Designing a minibinder against a Peribacillus thioredoxin family protein

The target is a thioredoxin family protein from Peribacillus, possibly just one domain of it.

Target sequence: MSIHSFSLEQLQQNILDNEIYGIYIYTPICGTCQVASKMLTVVESMLHELKVERIDLNFLPDLANHYKIESVPCFLLFENGTLKERIYAFQSVPDLYTKLNR

The starting binder has 82 residues: MKQTVEEVKQKFLELYNKYMRAVEEAKDDEDGDFDKDDILDDLISAFEDLLEEYKDNDPPLTDEILLFAAKLIDAFVDFILG

A model of the two together, with the target as the first chain:
Amino acid sequence: MSIHSFSLEQLQQNILDNEIYGIYIYTPICGTCQVASKMLTVVESMLHELKVERIDLNFLPDLANHYKIESVPCFLLFENGTLKERIYAFQSVPDLYTKLNR
Amino acid sequence: MKQTVEEVKQKFLELYNKYMRAVEEAKDDEDGDFDKDDILDDLISAFEDLLEEYKDNDPPLTDEILLFAAKLIDAFVDFILG
Repeated sequence: MSIHSFSLEQLQQNILDNEIYGIYIYTPICGTCQVASKMLTVVESMLHELKVERIDLNFLPDLANHYKIESVPCFLLFENGTLKERIYAFQSVPDLYTKLNR
Repeated sequence: MKQTVEEVKQKFLELYNKYMRAVEEAKDDEDGDFDKDDILDDLISAFEDLLEEYKDNDPPLTDEILLFAAKLIDAFVDFILG
């Protein structure tokens, strides 16, 4: 059982500590989130510098207000502390690879 | 390891075809759902293993190879969800 101990403050620190950092936001009842997460897993195995944290929004609802997250699944990509990509439509694995290859 | 770009792409294609046949055989054996999530997870794991096997290949795994592998995964997802 993973109890998600991440606070918004810890995620913000992780964003600052990593040159490239991703946050994947989902909920368990989201029907498309499982496939999207699998597509992301493939891309993670191809992009070694990318670190990704997966957040169940139910355990950190303040994240939605802070980053203006309107739906799930949602992926946020940060580069050098700055939000660079906000992805709601996981169109294809090649498209995701191209967007995240920094 | 010194596999050419074409040889590495062929290895990914062979894995893709293996899992495509597994899906087709599962559909032929029974009326009803097979576990699409398990088969997709197995394919992804096999692709991850192959990426690790070739991590030190000369030439290295280029964008060409990685995009080819990404396209195969995407095609498989479309097939099992369609």

The site is mostly helical. One target stretch contributes Q34, V35, K38, M39, T41, V42, S45 and M46, and another adds V93, P94, Y97 and T98, with Q91, S92 and N101 in loops. The binder meets this surface with its second and third helices.

All structures and binding effects here are computational predictions, with no experimental measurements behind them. Every change is to the binder, and each design is built on and compared with the best so far, called the working design.

1. L40M+A70I alters both binder helices. L40 rests against the target's K38, and A70 against its V93 and P94. The design is a much poorer predicted binder, and the model cannot place it reliably on the target. Isoleucine may be too bulky for the space alanine fills, but the methionine could also be responsible.

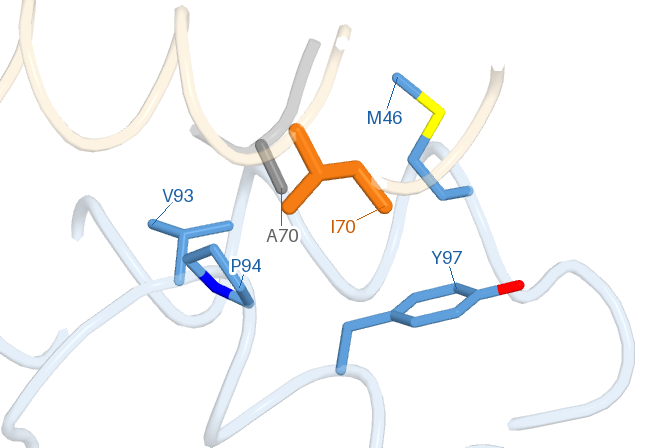
A70I is shown near target M46, V93, P94 and Y97, with the old side chain gray, the new one orange and target residues blue. Each close-up shows one of several predicted models, with close polar atoms joined by dashes; only those that persist from model to model count as bonds in the text.

2. E48T+L51D replaces two residues on helix 2 that both lie against the target's S45. Predicted affinity falls steeply, and no dependable binding arrangement emerges. Threonine has less reach than glutamate, and aspartate puts a charge where leucine offered a nonpolar surface. Either could spoil the fit around S45.

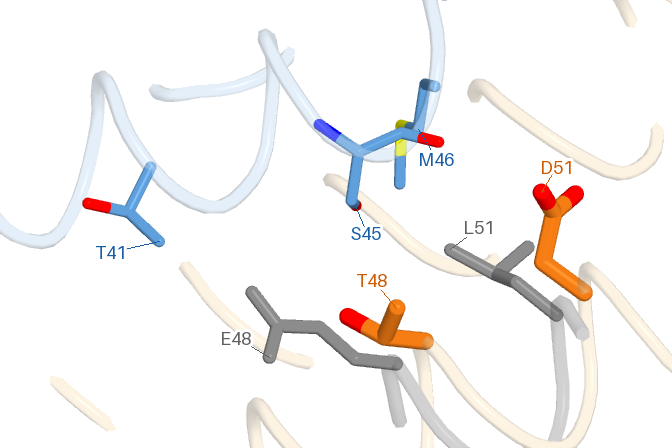
L51D and E48T appear with target T41, S45 and M46.

3. In D63S+I73T, the outgoing aspartate hydrogen-bonds to the target's Y97 and the isoleucine contacts its V42. This design ranks far lower, with its position on the target uncertain. Serine may be too short to keep the hydrogen bond, while threonine would give V42 a smaller, more polar partner. Their effects cannot be separated.

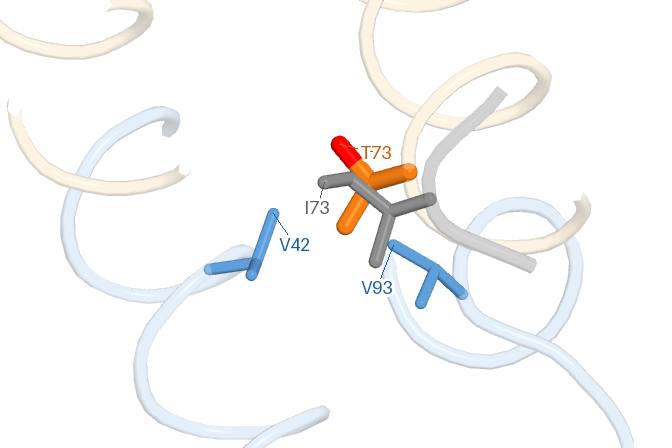
I73T is drawn beside target V42 and V93.

4. A70L enlarges the alanine that sits against the target's V93 and P94. The change is computed to be strongly unfavorable, and the complex has no trustworthy model. Leucine suits a nonpolar patch chemically, so size is the likely problem: an alanine lets a helix approach its partner closely. This also makes A70I a plausible culprit in design 1.

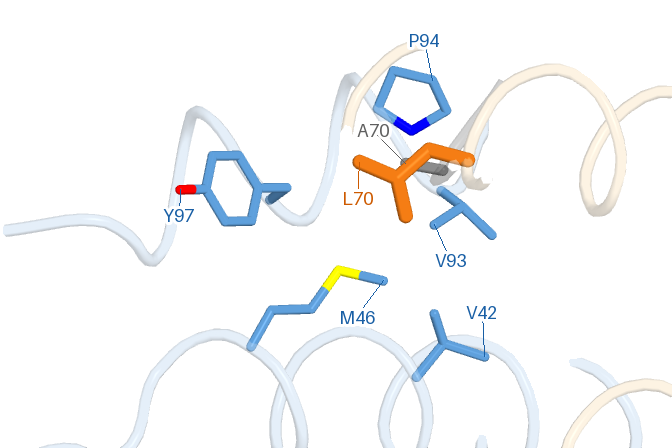
A70L is seen among target V42, M46, V93, P94 and Y97.

5. K71V swaps out a lysine that leans on the target's P94. It scores far below the working design and yields no convincing complex. Lysine has a long hydrocarbon stem that can lie against a proline ring. Valine may fail to reach it, and branching near the backbone also makes valine less comfortable in a helix.

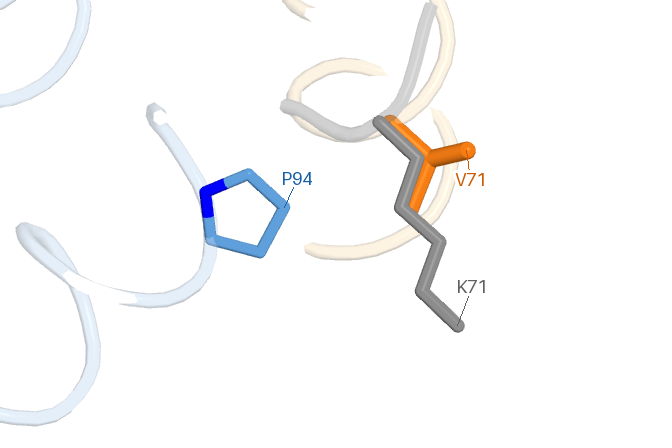
K71V is shown with target P94.

6. D41E adds one carbon to the aspartate that forms a salt bridge with the target's K38. The design ranks lower. E41 keeps the salt bridge and also presses against K38, so the contacts do not explain the loss. Perhaps the longer side chain pays more to hold still.

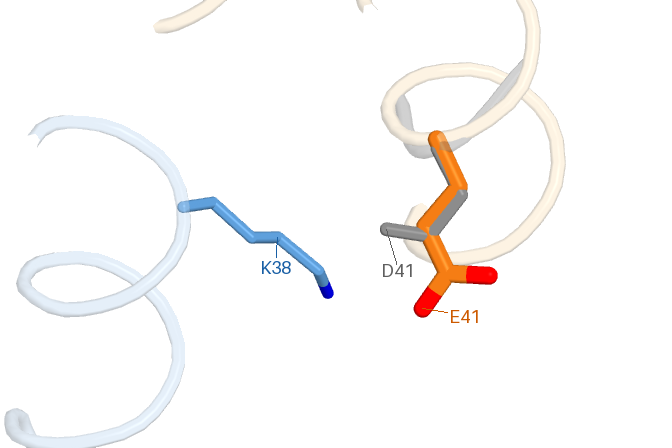
D41E appears beside target K38.

7. D41Y+I73F puts aromatic rings in place of the salt-bridge partner of target K38 and the isoleucine touching target V42. Predicted affinity drops sharply, and the binder cannot be positioned with confidence. Tyrosine lacks the charge to pair with K38, and phenylalanine may crowd V42; either could account for the result.

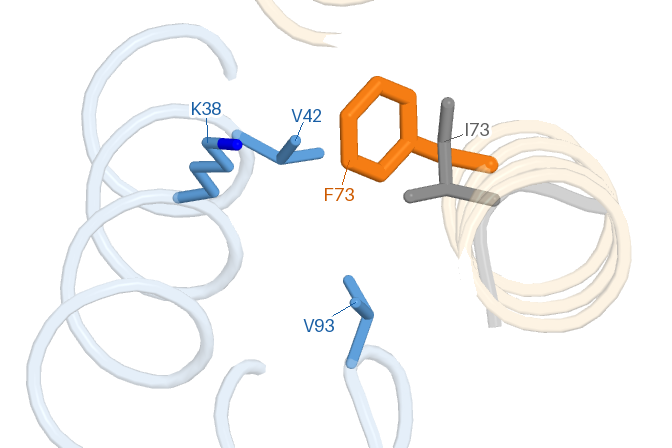
I73F is drawn with target K38, V42 and V93.

8. I44M changes a residue that contacts both K38 and V42 on the target. The result is a far poorer predicted binder with no reliable placement. Both side chains are nonpolar and similar in volume, which suggests that shape matters here. Compact, branched isoleucine may fit between its two partners better than a flexible, unbranched chain.

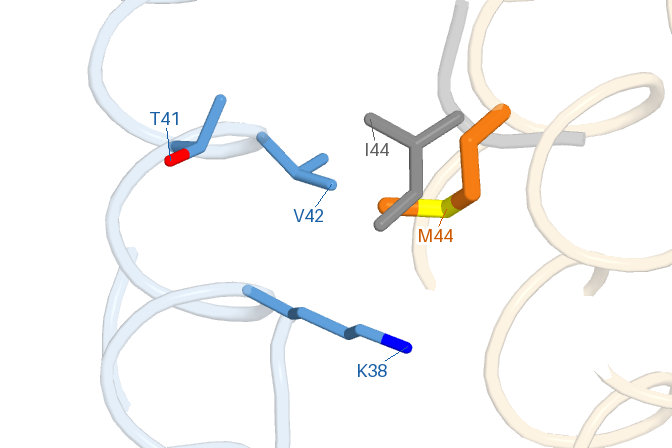
I44M is seen near target K38, T41 and V42.

9. D37Q replaces an aspartate that only grazes the target's Q34 and K38. The design scores well below the working design, and its binding arrangement is unresolved. Such light contact does little to explain so large a loss. One possibility is that the negative charge helps attract K38 even without a salt bridge.

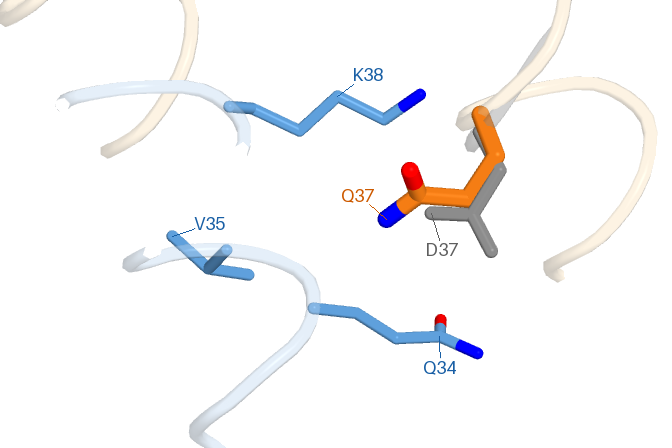
D37Q is shown with target Q34, V35 and K38.

10. D41E+L67D lengthens the partner of target K38 again and replaces the leucine lying against target P94 and Y97. The pair is computed to be highly unfavorable, and no credible complex results. D41E alone cost less and left the binder in place, so L67D probably adds much of the damage. Burying a charge against proline and tyrosine rings would mean giving up water with little in return.

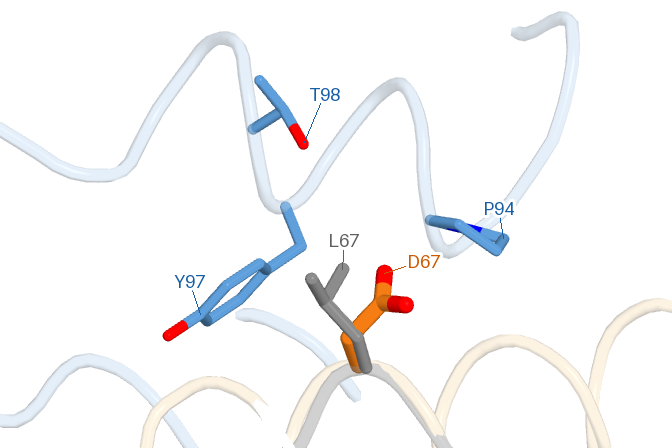
L67D is drawn near target P94, Y97 and T98, with the variant superimposed on the earlier design's pose.

11. L66F+I73M exchanges two nonpolar residues on helix 3 for others. L66 touches the target's M46 and Y97, and I73 its V42. The design ranks much lower. F66 and M73 keep those same partners, so the contacts offer no explanation. The new shapes may simply fit less snugly, though which one matters is unknown.

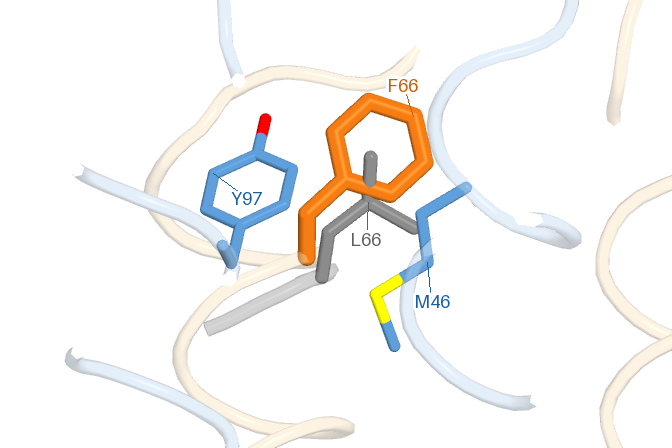
L66F appears with target M46 and Y97.

12. D74Q changes an aspartate that lies against the target's S92, V93 and P94 and hydrogen-bonds to the backbone of V93. Predicted affinity rises, and this becomes the working design. Q74 keeps the hydrogen bond and the contacts with S92 and P94, though it no longer packs against V93 in this model. A neutral amide probably serves the backbone at a lower cost than a charge partly shielded from water.

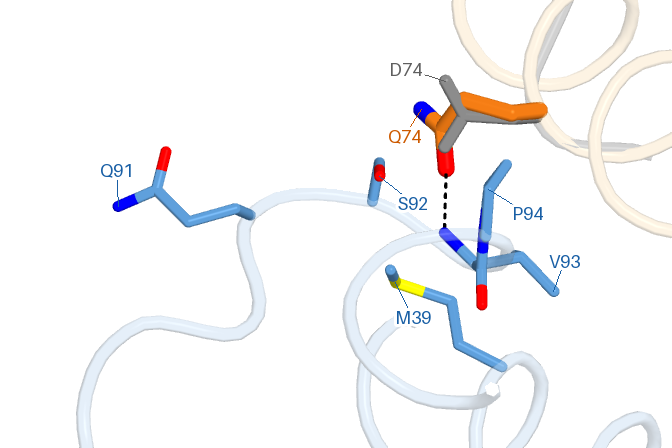
D74Q is seen among target M39, Q91, S92, V93 and P94.

13. A70S adds a hydroxyl to the alanine, which in the working design touches the target's M46 as well as V93 and P94. It scores far below that design. S70 keeps all three neighbors, but binder D63 loses a hydrogen bond to target N101, and binder L67 loses contact with target Y97. A polar group in this tight, greasy spot may unsettle the helix's fit. Together with A70L, this suggests the position needs to be both small and nonpolar.

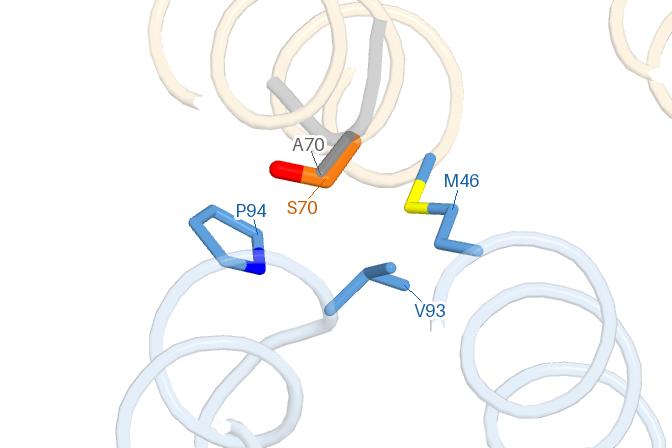
A70S is shown with target M46, V93 and P94.

14. E48Y+K71D replaces the glutamate against target S45 and the lysine against target P94. This is a much poorer predicted binder. Y48 still contacts S45, while D71 only brushes P94. As with K71V, a shorter side chain may cover the proline poorly, but the charge reversal or the tyrosine could also contribute.

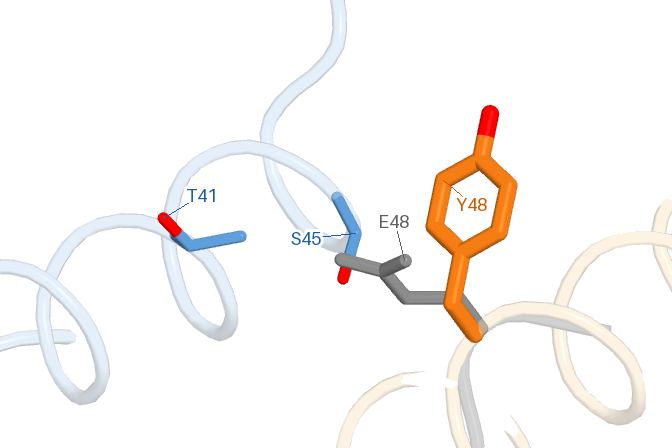
E48Y is drawn beside target T41 and S45.

15. V77I+L81F enlarges two residues toward the end of helix 3. V77 makes only glancing contact with the target's V35, while L81 rests against it. The design ranks higher, and both changes join D74Q in the working design. F81 stays against V35, and I77 lightly touches target V35, M39 and V93. This nonpolar patch seems to have room for more bulk, although neither change can be credited alone.

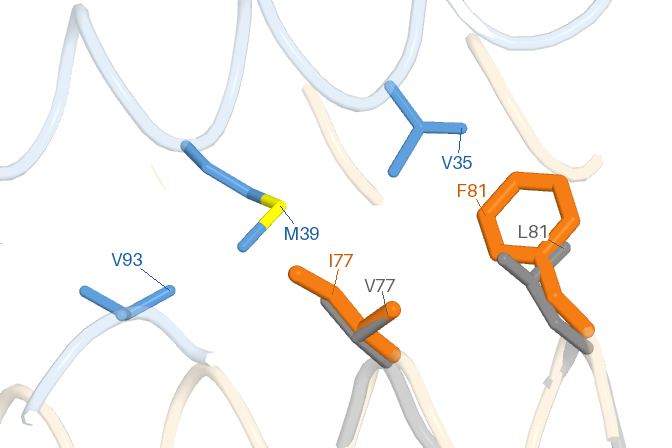
L81F and V77I appear with target V35, M39 and V93.

16. L67V+A70R shortens the leucine against target P94 and Y97 and replaces the alanine against target M46, V93 and P94. Predicted affinity falls a long way. The binder adopts a different pose, in which neither new residue has consistent contact with the target. A large, charged arginine is unlikely to fit where leucine and serine were both disfavored, and valine may also weaken the packing at 67.

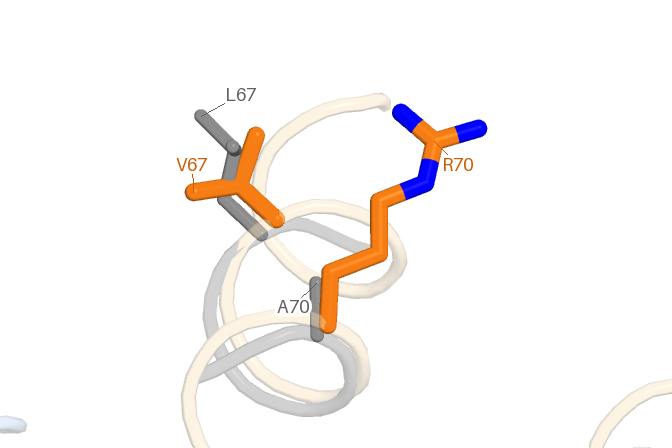
A70R and L67V are shown with the old binder superimposed on the new pose, and no target residue near enough to draw.

The best design overall is design 15, carrying D74Q+V77I+L81F. It is a far better predicted binder than the starting design, and its interface is modelled with confidence.

Final sequence: MKQTVEEVKQKFLELYNKYMRAVEEAKDDEDGDFDKDDILDDLISAFEDLLEEYKDNDPPLTDEILLFAAKLIQAFIDFIFG

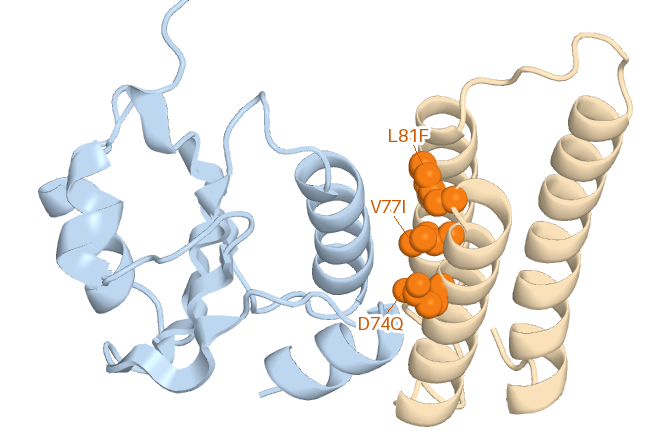
The whole final complex shows the target in pale blue and the binder in pale orange, with side chains that differ from the start as orange spheres.

The predictions favor a close, largely nonpolar fit along binder helix 3. Position 70 needs alanine's small, nonpolar side chain against target M46, V93 and P94, and position 71 prefers lysine's reach to P94. At 74, neutral glutamine is favored for hydrogen bonding to the backbone of target V93. Isoleucine at 77 and phenylalanine at 81 are favored as a pair near target V35.

On binder helix 2, the predictions favor branched I44 against target K38 and V42, with aspartates at 37 and 41 beside K38. The best design also keeps L40 against target K38, E48 and L51 against S45, L66 against M46 and Y97, L67 against P94 and Y97, and I73 against V42, while D63 hydrogen-bonds to target Y97 and N101. These residues were changed only in pairs, so their individual requirements are less certain.

The predictions argue against bulk or polarity at 70, removing the acids near target K38, and probably charge at 67. They also warn against assuming that a similar side chain is a safe one, since even I44M and D41E lower predicted affinity.